The target is a DNA-binding transcriptional regulator of the ArsR family, from Actinomycetes: MPVEHLPQPAEPLPADLLQDTAATFGMLAGSVRLQIVWLLAAGERDVGTLAAEVGQSVATVSHHLAKLKLAGLVRARREGKRQVYVAADPHVVDVVRLAVRHQDELRTPSQARATR

The starting design is a 69-residue minibinder: MTEKQLAFGFAHYLEKYIEKNSDLFTEEQVLRIYERAEEFLEEEIKKGNFDVDNFMEKFKKEIEKIVNQ

Here is the predicted structure of the unmutated complex.
Amino acid sequence: MPVEHLPQPAEPLPADLLQDTAATFGMLAGSVRLQIVWLLAAGERDVGTLAAEVGQSVATVSHHLAKLKLAGLVRARREGKRQVYVAADPHVVDVVRLAVRHQDELRTPSQARATR
Amino acid sequence: MTEKQLAFGFAHYLEKYIEKNSDLFTEEQVLRIYERAEEFLEEEIKKGNFDVDNFMEKFKKEIEKIVNQ
């Protein structure tokens, strides 16, 4: 029961684990990067497709993909003459999905949220 | 320390450095910096270098080369 061990006595996280966890949220804090990870969680895309979907230039999306790729959060795979990107960290995808779900639930009237 | 931890930590520090010094770089230079950062990370791992404290200091020299070209 790993989840049930988290409410144990309030023991601080080890410093390196705390720092790595905080950095994960930092990498996701940009709206464009968050959108990219969200879209890639649903399937692979090339840069042109991502740019159209997020409403940003290819140059801007390329910069965000470079940051995510260096961090290991996405991977590039060659498909013919183009590169397609995929989400490379299922735990980070789970974090993004949970955060999106949380924000969506805040927008839902309490009665509708209770039926879930 | 795993290669994934090293890559993530390096990416985090590099992003902070570029954001703090954003007025020093063009968009083209930033893209070149990230492209070089991937190569640099692979090279250091191949050499057996997992010293994260020295990664950013060594890589700043690479950034200077890119900016001065």

The site is largely helical. Target Ala23, Met27, Leu70 and Ala71 offer a nonpolar surface, accompanied by the polar Thr60 and His63, the basic Arg33, Lys67 and Lys69, and the acidic Asp16 and Asp20. The binder initially presents Phe8, Phe10, Ala11, His12 and Glu15 from helix 1, and Glu27, Leu31, Tyr34, Ala37 and Glu38 from helix 2.

All structures and binding effects described here are computed, not measured. Each step makes replacements in the binder and is compared with the baseline, the best design up to that point.

Step 1 introduces p.Glu27Asn and p.Ala37Gln, and scores far below the baseline. Glu27 originally rests against target His63 and hydrogen-bonds to it through its backbone, while Ala37 touches target Leu70. The variant cannot be placed reliably, so its contacts offer no explanation, and the starting design stays.

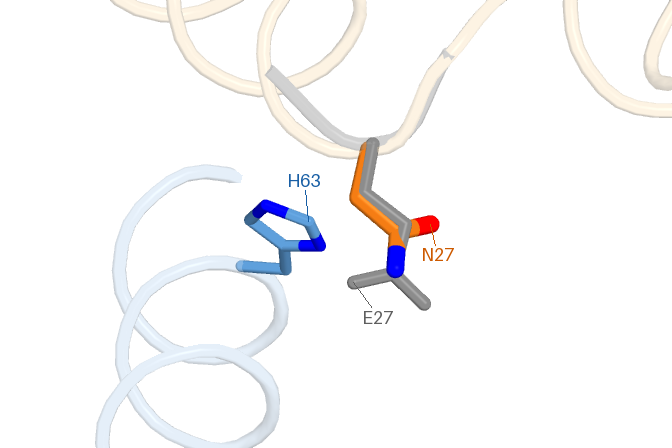
Binder p.Glu27Asn is overlaid on the earlier pose beside target His63, with the old side chain gray, the new one orange and the target residue blue. Here and below, any dashes link polar atoms that lie close in one sampled model; the text follows the consensus of the predictions, so the two can differ.

In step 2, p.Tyr13Phe with p.Tyr34Gln gives a much poorer predicted binder. Tyr13 has no consistent target contact, whereas Tyr34 covers target Ala66, Lys67 and Leo70. Loss of that broad ring is the likelier cause, although the variant's binding mode is uncertain.

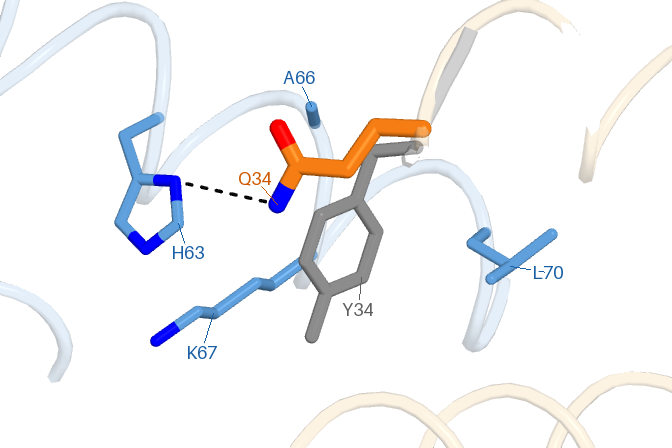
Binder p.Tyr34Gln is shown with target His63, Ala66, Lys67 and Leu70.

Step 3, p.Ala7Ile with p.Ala11Arg, ranks far lower. Both alanines face target Leu70 and Ala71 from helix 1, Ala11 closely and Ala7 only marginally. No dependable complex emerges, but larger side chains plausibly crowd this close approach.

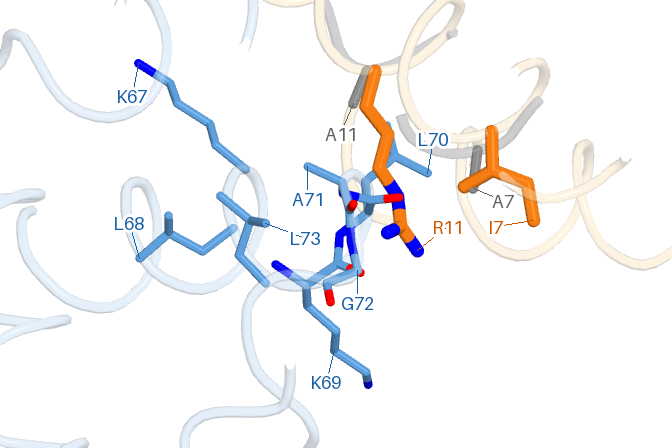
Binder p.Ala11Arg and p.Ala7Ile are overlaid on the earlier pose beside target Lys67 through Leu73.

With p.Phe8Asn and p.Tyr34Trp in step 4, predicted affinity is far lower. Phe8 spans target Ala23, Thr24, Met27, Ala71 and Leu73, a mostly nonpolar patch that a small amide would cover poorly. Tryptophan may also fit badly at binder position 34; the modelled placement is too uncertain to tell.

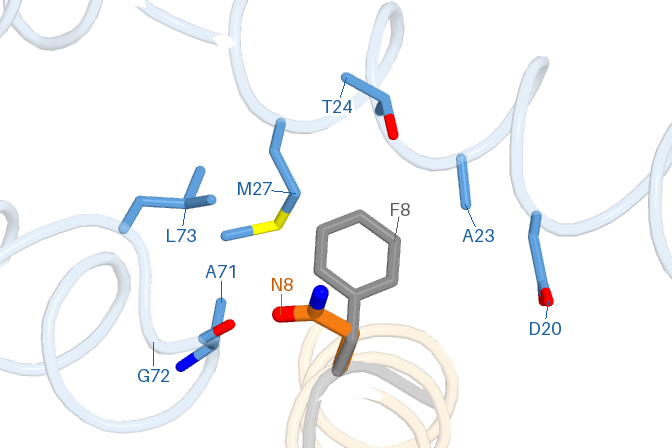
Binder p.Phe8Asn is overlaid on the earlier pose near target Ala23, Thr24, Met27, Ala71 and Leu73.

Step 5 combines p.Glu27Leu and p.Leu31Met, and scores about level with the baseline. Leu27 gives up the contact with target His63, while Met31 keeps its own and also reaches target Ser62 and Ala66. The loss and gain along helix 2 may cancel. Neither replacement is kept.

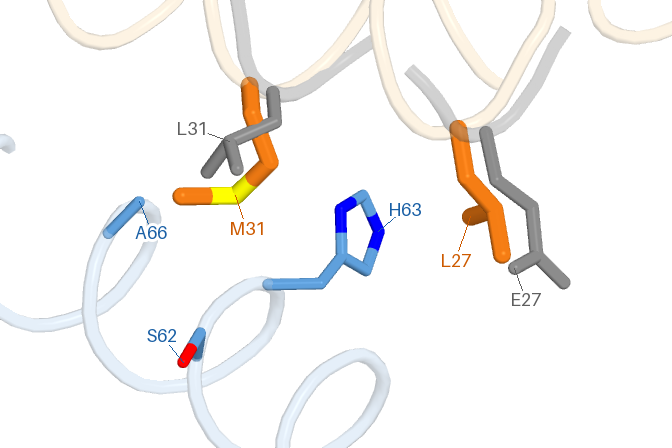
Binder p.Leu31Met and p.Glu27Leu appear with target Ser62, His63 and Ala66.

Step 6 makes p.Ala7Ser and p.His12Trp, and the variant is expected to be a stronger binder. Ser7 turns a glancing contact into a hydrogen bond to the backbone of target Leu70, with little added bulk. Where His12 meets only target Ala23, the larger indole also covers target Gly26 and Met27; glycine, lacking a side chain, leaves room for a flat ring. Either change may supply the gain, and both enter the baseline.

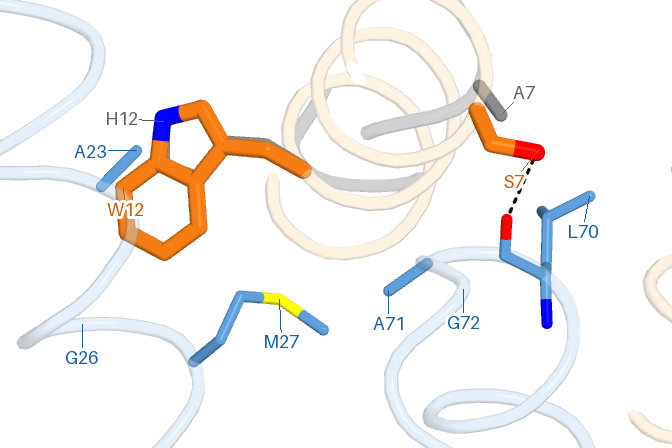
Binder p.His12Trp and p.Ala7Ser are shown with target Ala23, Gly26, Met27, Leu70 and Ala71.

In step 7, p.Phe8Tyr and p.Glu15Ser score far below this new baseline. Tyr8 retains target Thr24, Ala71 and Leu73 but loses Ala23 and Met27, suggesting that its hydroxyl unsettles the ring. Glu15, which in this baseline forms salt bridges with target Arg33 and Lys67, gives way to a serine that merely touches Lys67. New salt bridges from binder Lys4 and Glu19 to target Asp89 and Lys67, respectively, do not compensate.

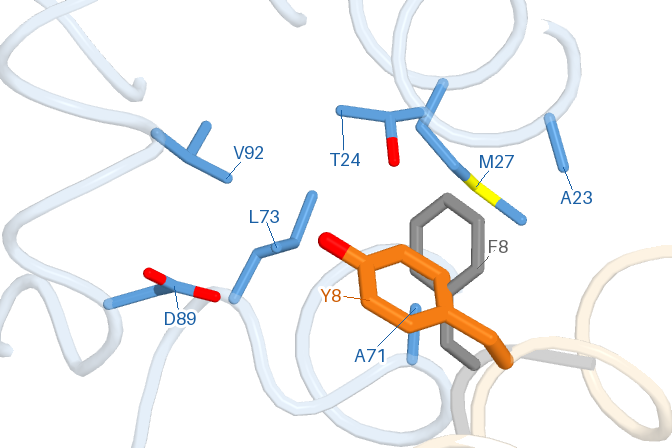
Binder p.Phe8Tyr appears among target Ala23, Thr24, Met27, Ala71, Leu73 and Asp89.

Step 8, p.Trp12Leu with p.Glu15Asp, yields a much poorer predicted binder. Leu12 keeps target Ala23 and Met27 but misses Gly26, and the shorter Asp15 pairs with target Lys67 but no longer with Arg33. Binder Phe8 also loses target Met27, so the penalty may reflect looser packing along helix 1.

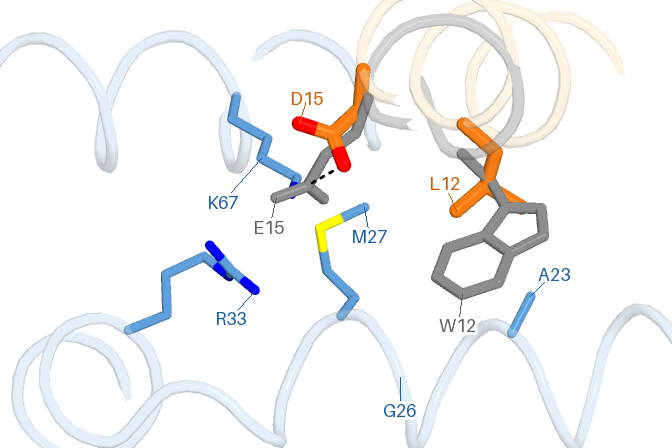
Binder p.Trp12Leu and p.Glu15Asp are shown with target Ala23, Gly26, Met27, Arg33 and Lys67.

Step 9 places p.Trp12Asp and p.Glu15Ser at the same positions, and predicted affinity is essentially unchanged. Asp12 touches only target Ala23, Ser15 meets target Lys67 without a salt bridge, and binder Phe8 loses target Leu73. The contacts do not explain why this pair is tolerated when the preceding one is not. The result does suggest that neither Trp12 nor Glu15 is indispensable, and it points toward Tyr8 as the liability in step 7. The baseline stands.

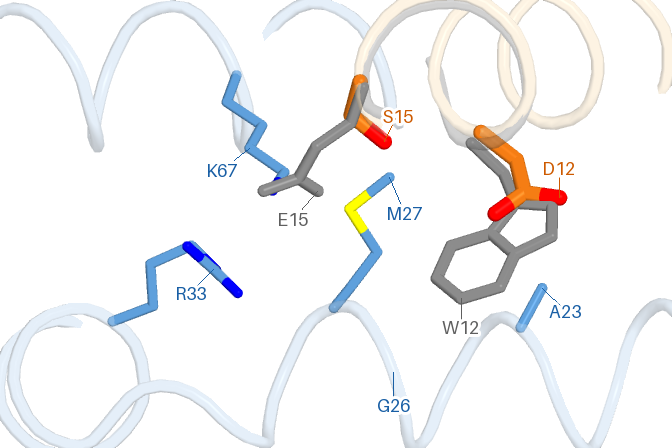
Binder p.Trp12Asp and p.Glu15Ser are shown with target Ala23, Gly26, Met27, Arg33 and Lys67.

With p.Phe10Tyr and p.Glu27Arg, step 10 ranks lower. Tyr10 lies against target Leu70 as phenylalanine does. Arg27 exchanges the contacts with target His63 for a hydrogen bond to target Thr60, and binder Trp12 slips off target Gly26. Losing His63 is unlikely to be the whole explanation, since Leu27 loses it in step 5 at no net cost.

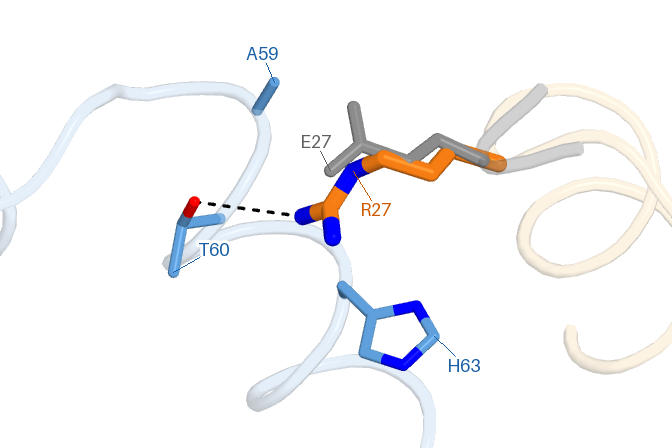
Binder p.Glu27Arg appears beside target Ala59, Thr60 and His63.

Step 11 introduces p.Phe8Gly and p.Val30Asn, giving what is expected to be a far weaker binder. Val30, on helix 2, only grazes target His63, whereas glycine at position 8 removes the entire ring from the nonpolar patch. That removal probably dominates, though no trustworthy complex is available to confirm it.

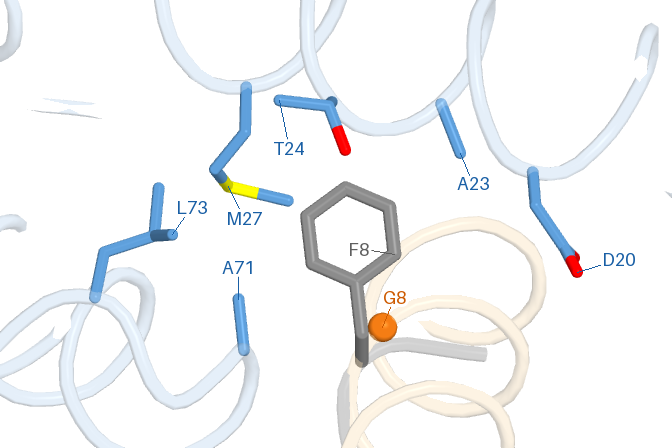
Binder p.Phe8Gly is shown with target Asp20, Ala23, Thr24, Met27, Ala71 and Leu73.

In step 12, p.Ser7Trp with p.Leu41Tyr scores far below the baseline. Both positions adjoin target Leu70, with Ser7 bonded to its backbone and Leu41 just brushing it. The variant's placement is unresolved, but tryptophan removes the serine hydroxyl, and either ring may be too bulky here.

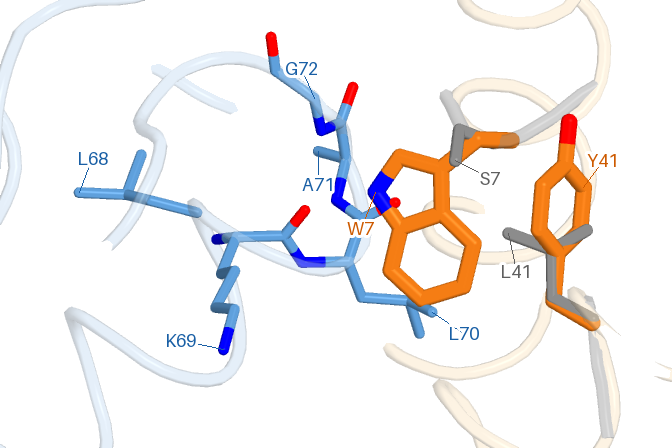
Binder p.Ser7Trp and p.Leu41Tyr are overlaid on the earlier pose beside target Leu68 through Gly72.

Step 13 pairs p.Glu15Asp with p.Tyr34Gln, and predicted affinity is much lower. The pair shortens the acid that reaches target Arg33 and removes the ring over target Ala66, Lys67 and Leu70, leaving no well-defined binding mode. Each replacement has already appeared in a heavily penalized pair, so either or both may be responsible.

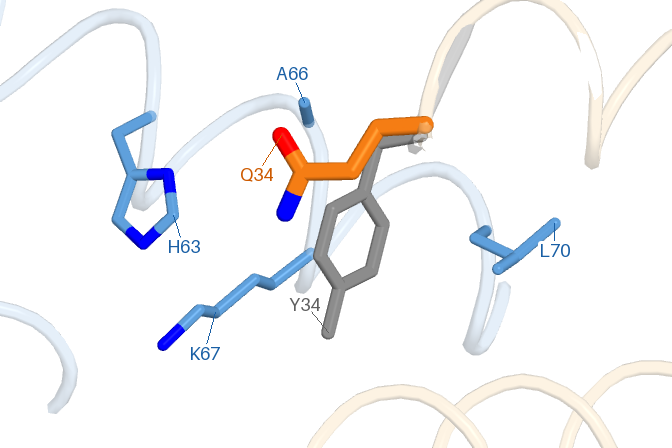
Binder p.Tyr34Gln appears beside target His63, Ala66, Lys67 and Leu70.

Step 14, p.Ile18Val with p.Val30Leu, ranks higher. Position 18 on helix 1 has no persistent target contact in either form. Leu30, one carbon longer than valine, turns a marginal touch on target His63 into side-chain packing. Binder Glu15 gains target Met27 and binder Glu27 gains target Ala59 and Thr60, while binder Phe8 and Ala37 release target Leu73 and Leu70, respectively. A better fit around His63 is plausible, although Val18 could contribute indirectly. Both replacements are carried forward.

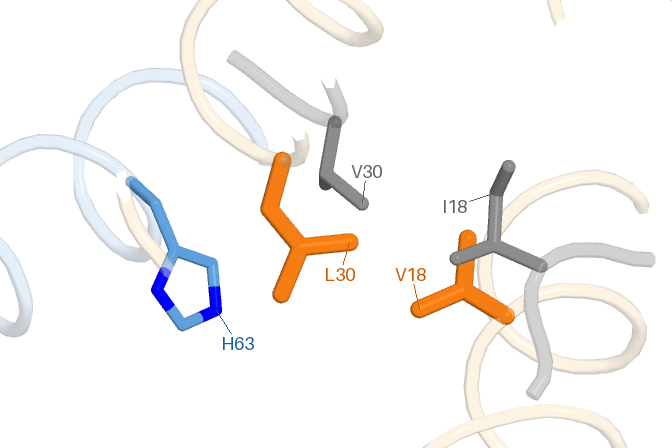
Binder p.Val30Leu and p.Ile18Val are shown with target His63.

Step 15 makes p.Gly9Lys and p.Glu27Asp, producing a better predicted binder. Gly9 has no regular partner, but Lys9 extends a positive charge from helix 1 to form salt bridges with target Asp16 and Asp20. Neighboring Phe8 now touches that same Asp20. Asp27 preserves the packing against target Ala59 and Thr60 and the hydrogen bond to His63, and adds a hydrogen bond to Thr60. Both replacements improve the apparent polar match, so neither takes sole credit, and both join the baseline.

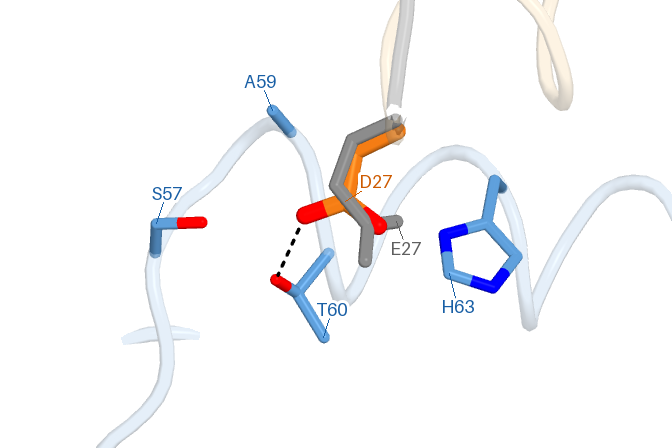
Binder p.Glu27Asp appears with target Ser57, Ala59, Thr60 and His63.

With p.Phe8Asp and p.Leu30Phe, step 16 ranks far lower. Asp8 scarcely reaches target Ala23, Thr24 and Ala71, and a carboxylate is ill suited to that mostly nonpolar surface. Binder Trp12 and Glu15 both lose target Met27, and binder Asp27 loses target Ala59. Phe30 keeps target His63 and adds Lys67, and the salt bridges from binder Lys4 and Glu19 reappear, but these gains apparently cannot replace the lost packing.

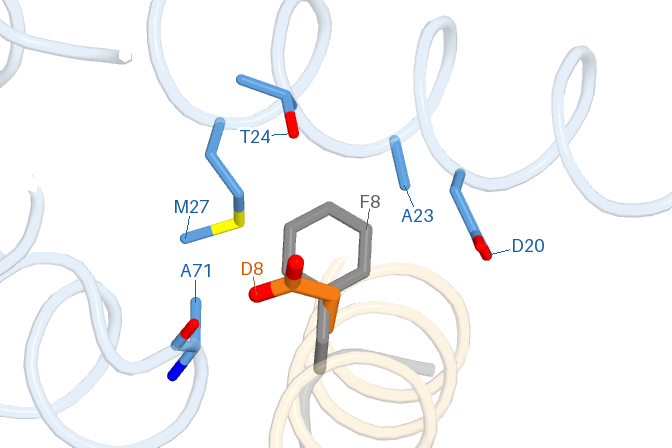
Binder p.Phe8Asp is shown with target Asp20, Ala23, Thr24, Met27 and Ala71.

Step 17 applies p.Phe8Tyr and p.Glu15Ser to the current baseline, and scores far below it. Tyr8 hydrogen-bonds to target Thr24, including its backbone, but loses target Asp20 and Met27. Ser15 also loses target Met27, along with the salt bridges to Arg33 and Lys67, although binder Glu19 picks up the latter. Given the tolerance of Ser15 in step 9, the likely lesson is that hydrogen bonds at position 8 do not repay disturbed nonpolar packing.

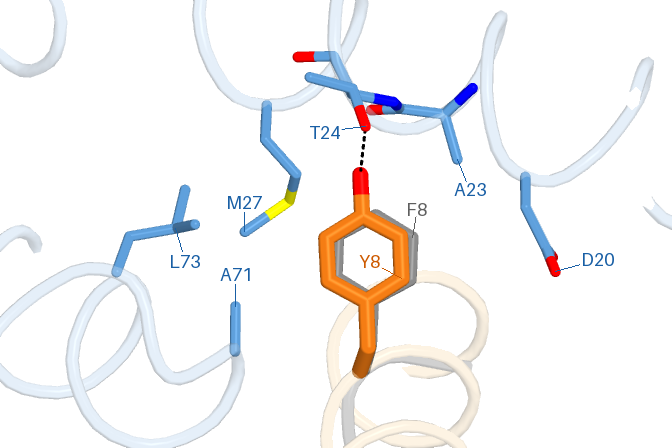
Binder p.Phe8Tyr appears with target Asp20, Ala23, Thr24, Met27, Ala71 and Leu73.

The best design overall is that of step 15, which ranks far above the start and carries p.Ala7Ser, p.Gly9Lys, p.His12Trp, p.Ile18Val, p.Glu27Asp and p.Val30Leu: MTEKQLSFKFAWYLEKYVEKNSDLFTDEQLLRIYERAEEFLEEEIKKGNFDVDNFMEKFKKEIEKIVNQ

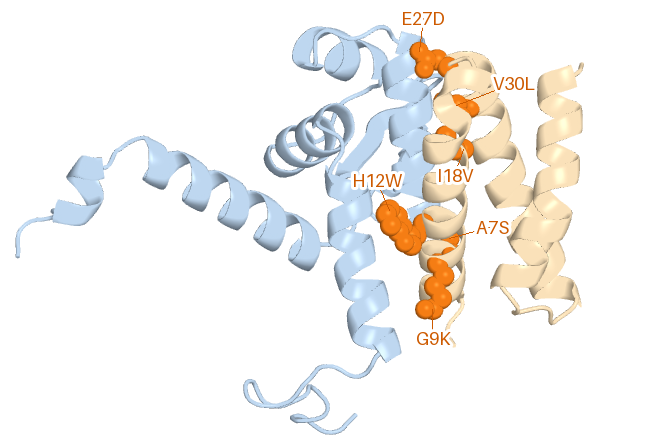
The final complex shows the target in pale blue and the binder in pale orange, with side chains that differ from the start as orange spheres.

The predictions favor a binder that covers the target's nonpolar surface and matches the polar groups around it. On helix 1, the most consistent preference is for phenylalanine at position 8, against target Ala23, Thr24, Met27 and Ala71: every pair that replaces it ranks far lower. Small side chains at positions 7 and 11 suit the approach to target Leu70 and Ala71, with Ser7 bonding to the backbone and Phe10 packing alongside. Lysine at position 9 complements target Asp16 and Asp20. Binder Trp12 extends the packing and Glu15 pairs with target Arg33 and Lys67, although aspartate and serine together are tolerated in their places.

On helix 2, the favored arrangement is a short acid at position 27 beside target Thr60 and His63, aliphatic side chains at 30 and 31 around that histidine, and tyrosine at 34 across target Ala66, Lys67 and Leu70. Binder Glu38 pairs with target Lys69 but is never varied. Because all replacements come in pairs, these individual preferences remain inferences. Within that limit, the predictions argue against bulk at positions 7 and 11, a small or more polar residue at 8, shortening Glu15 to aspartate, and exchanging Tyr34 for glutamine.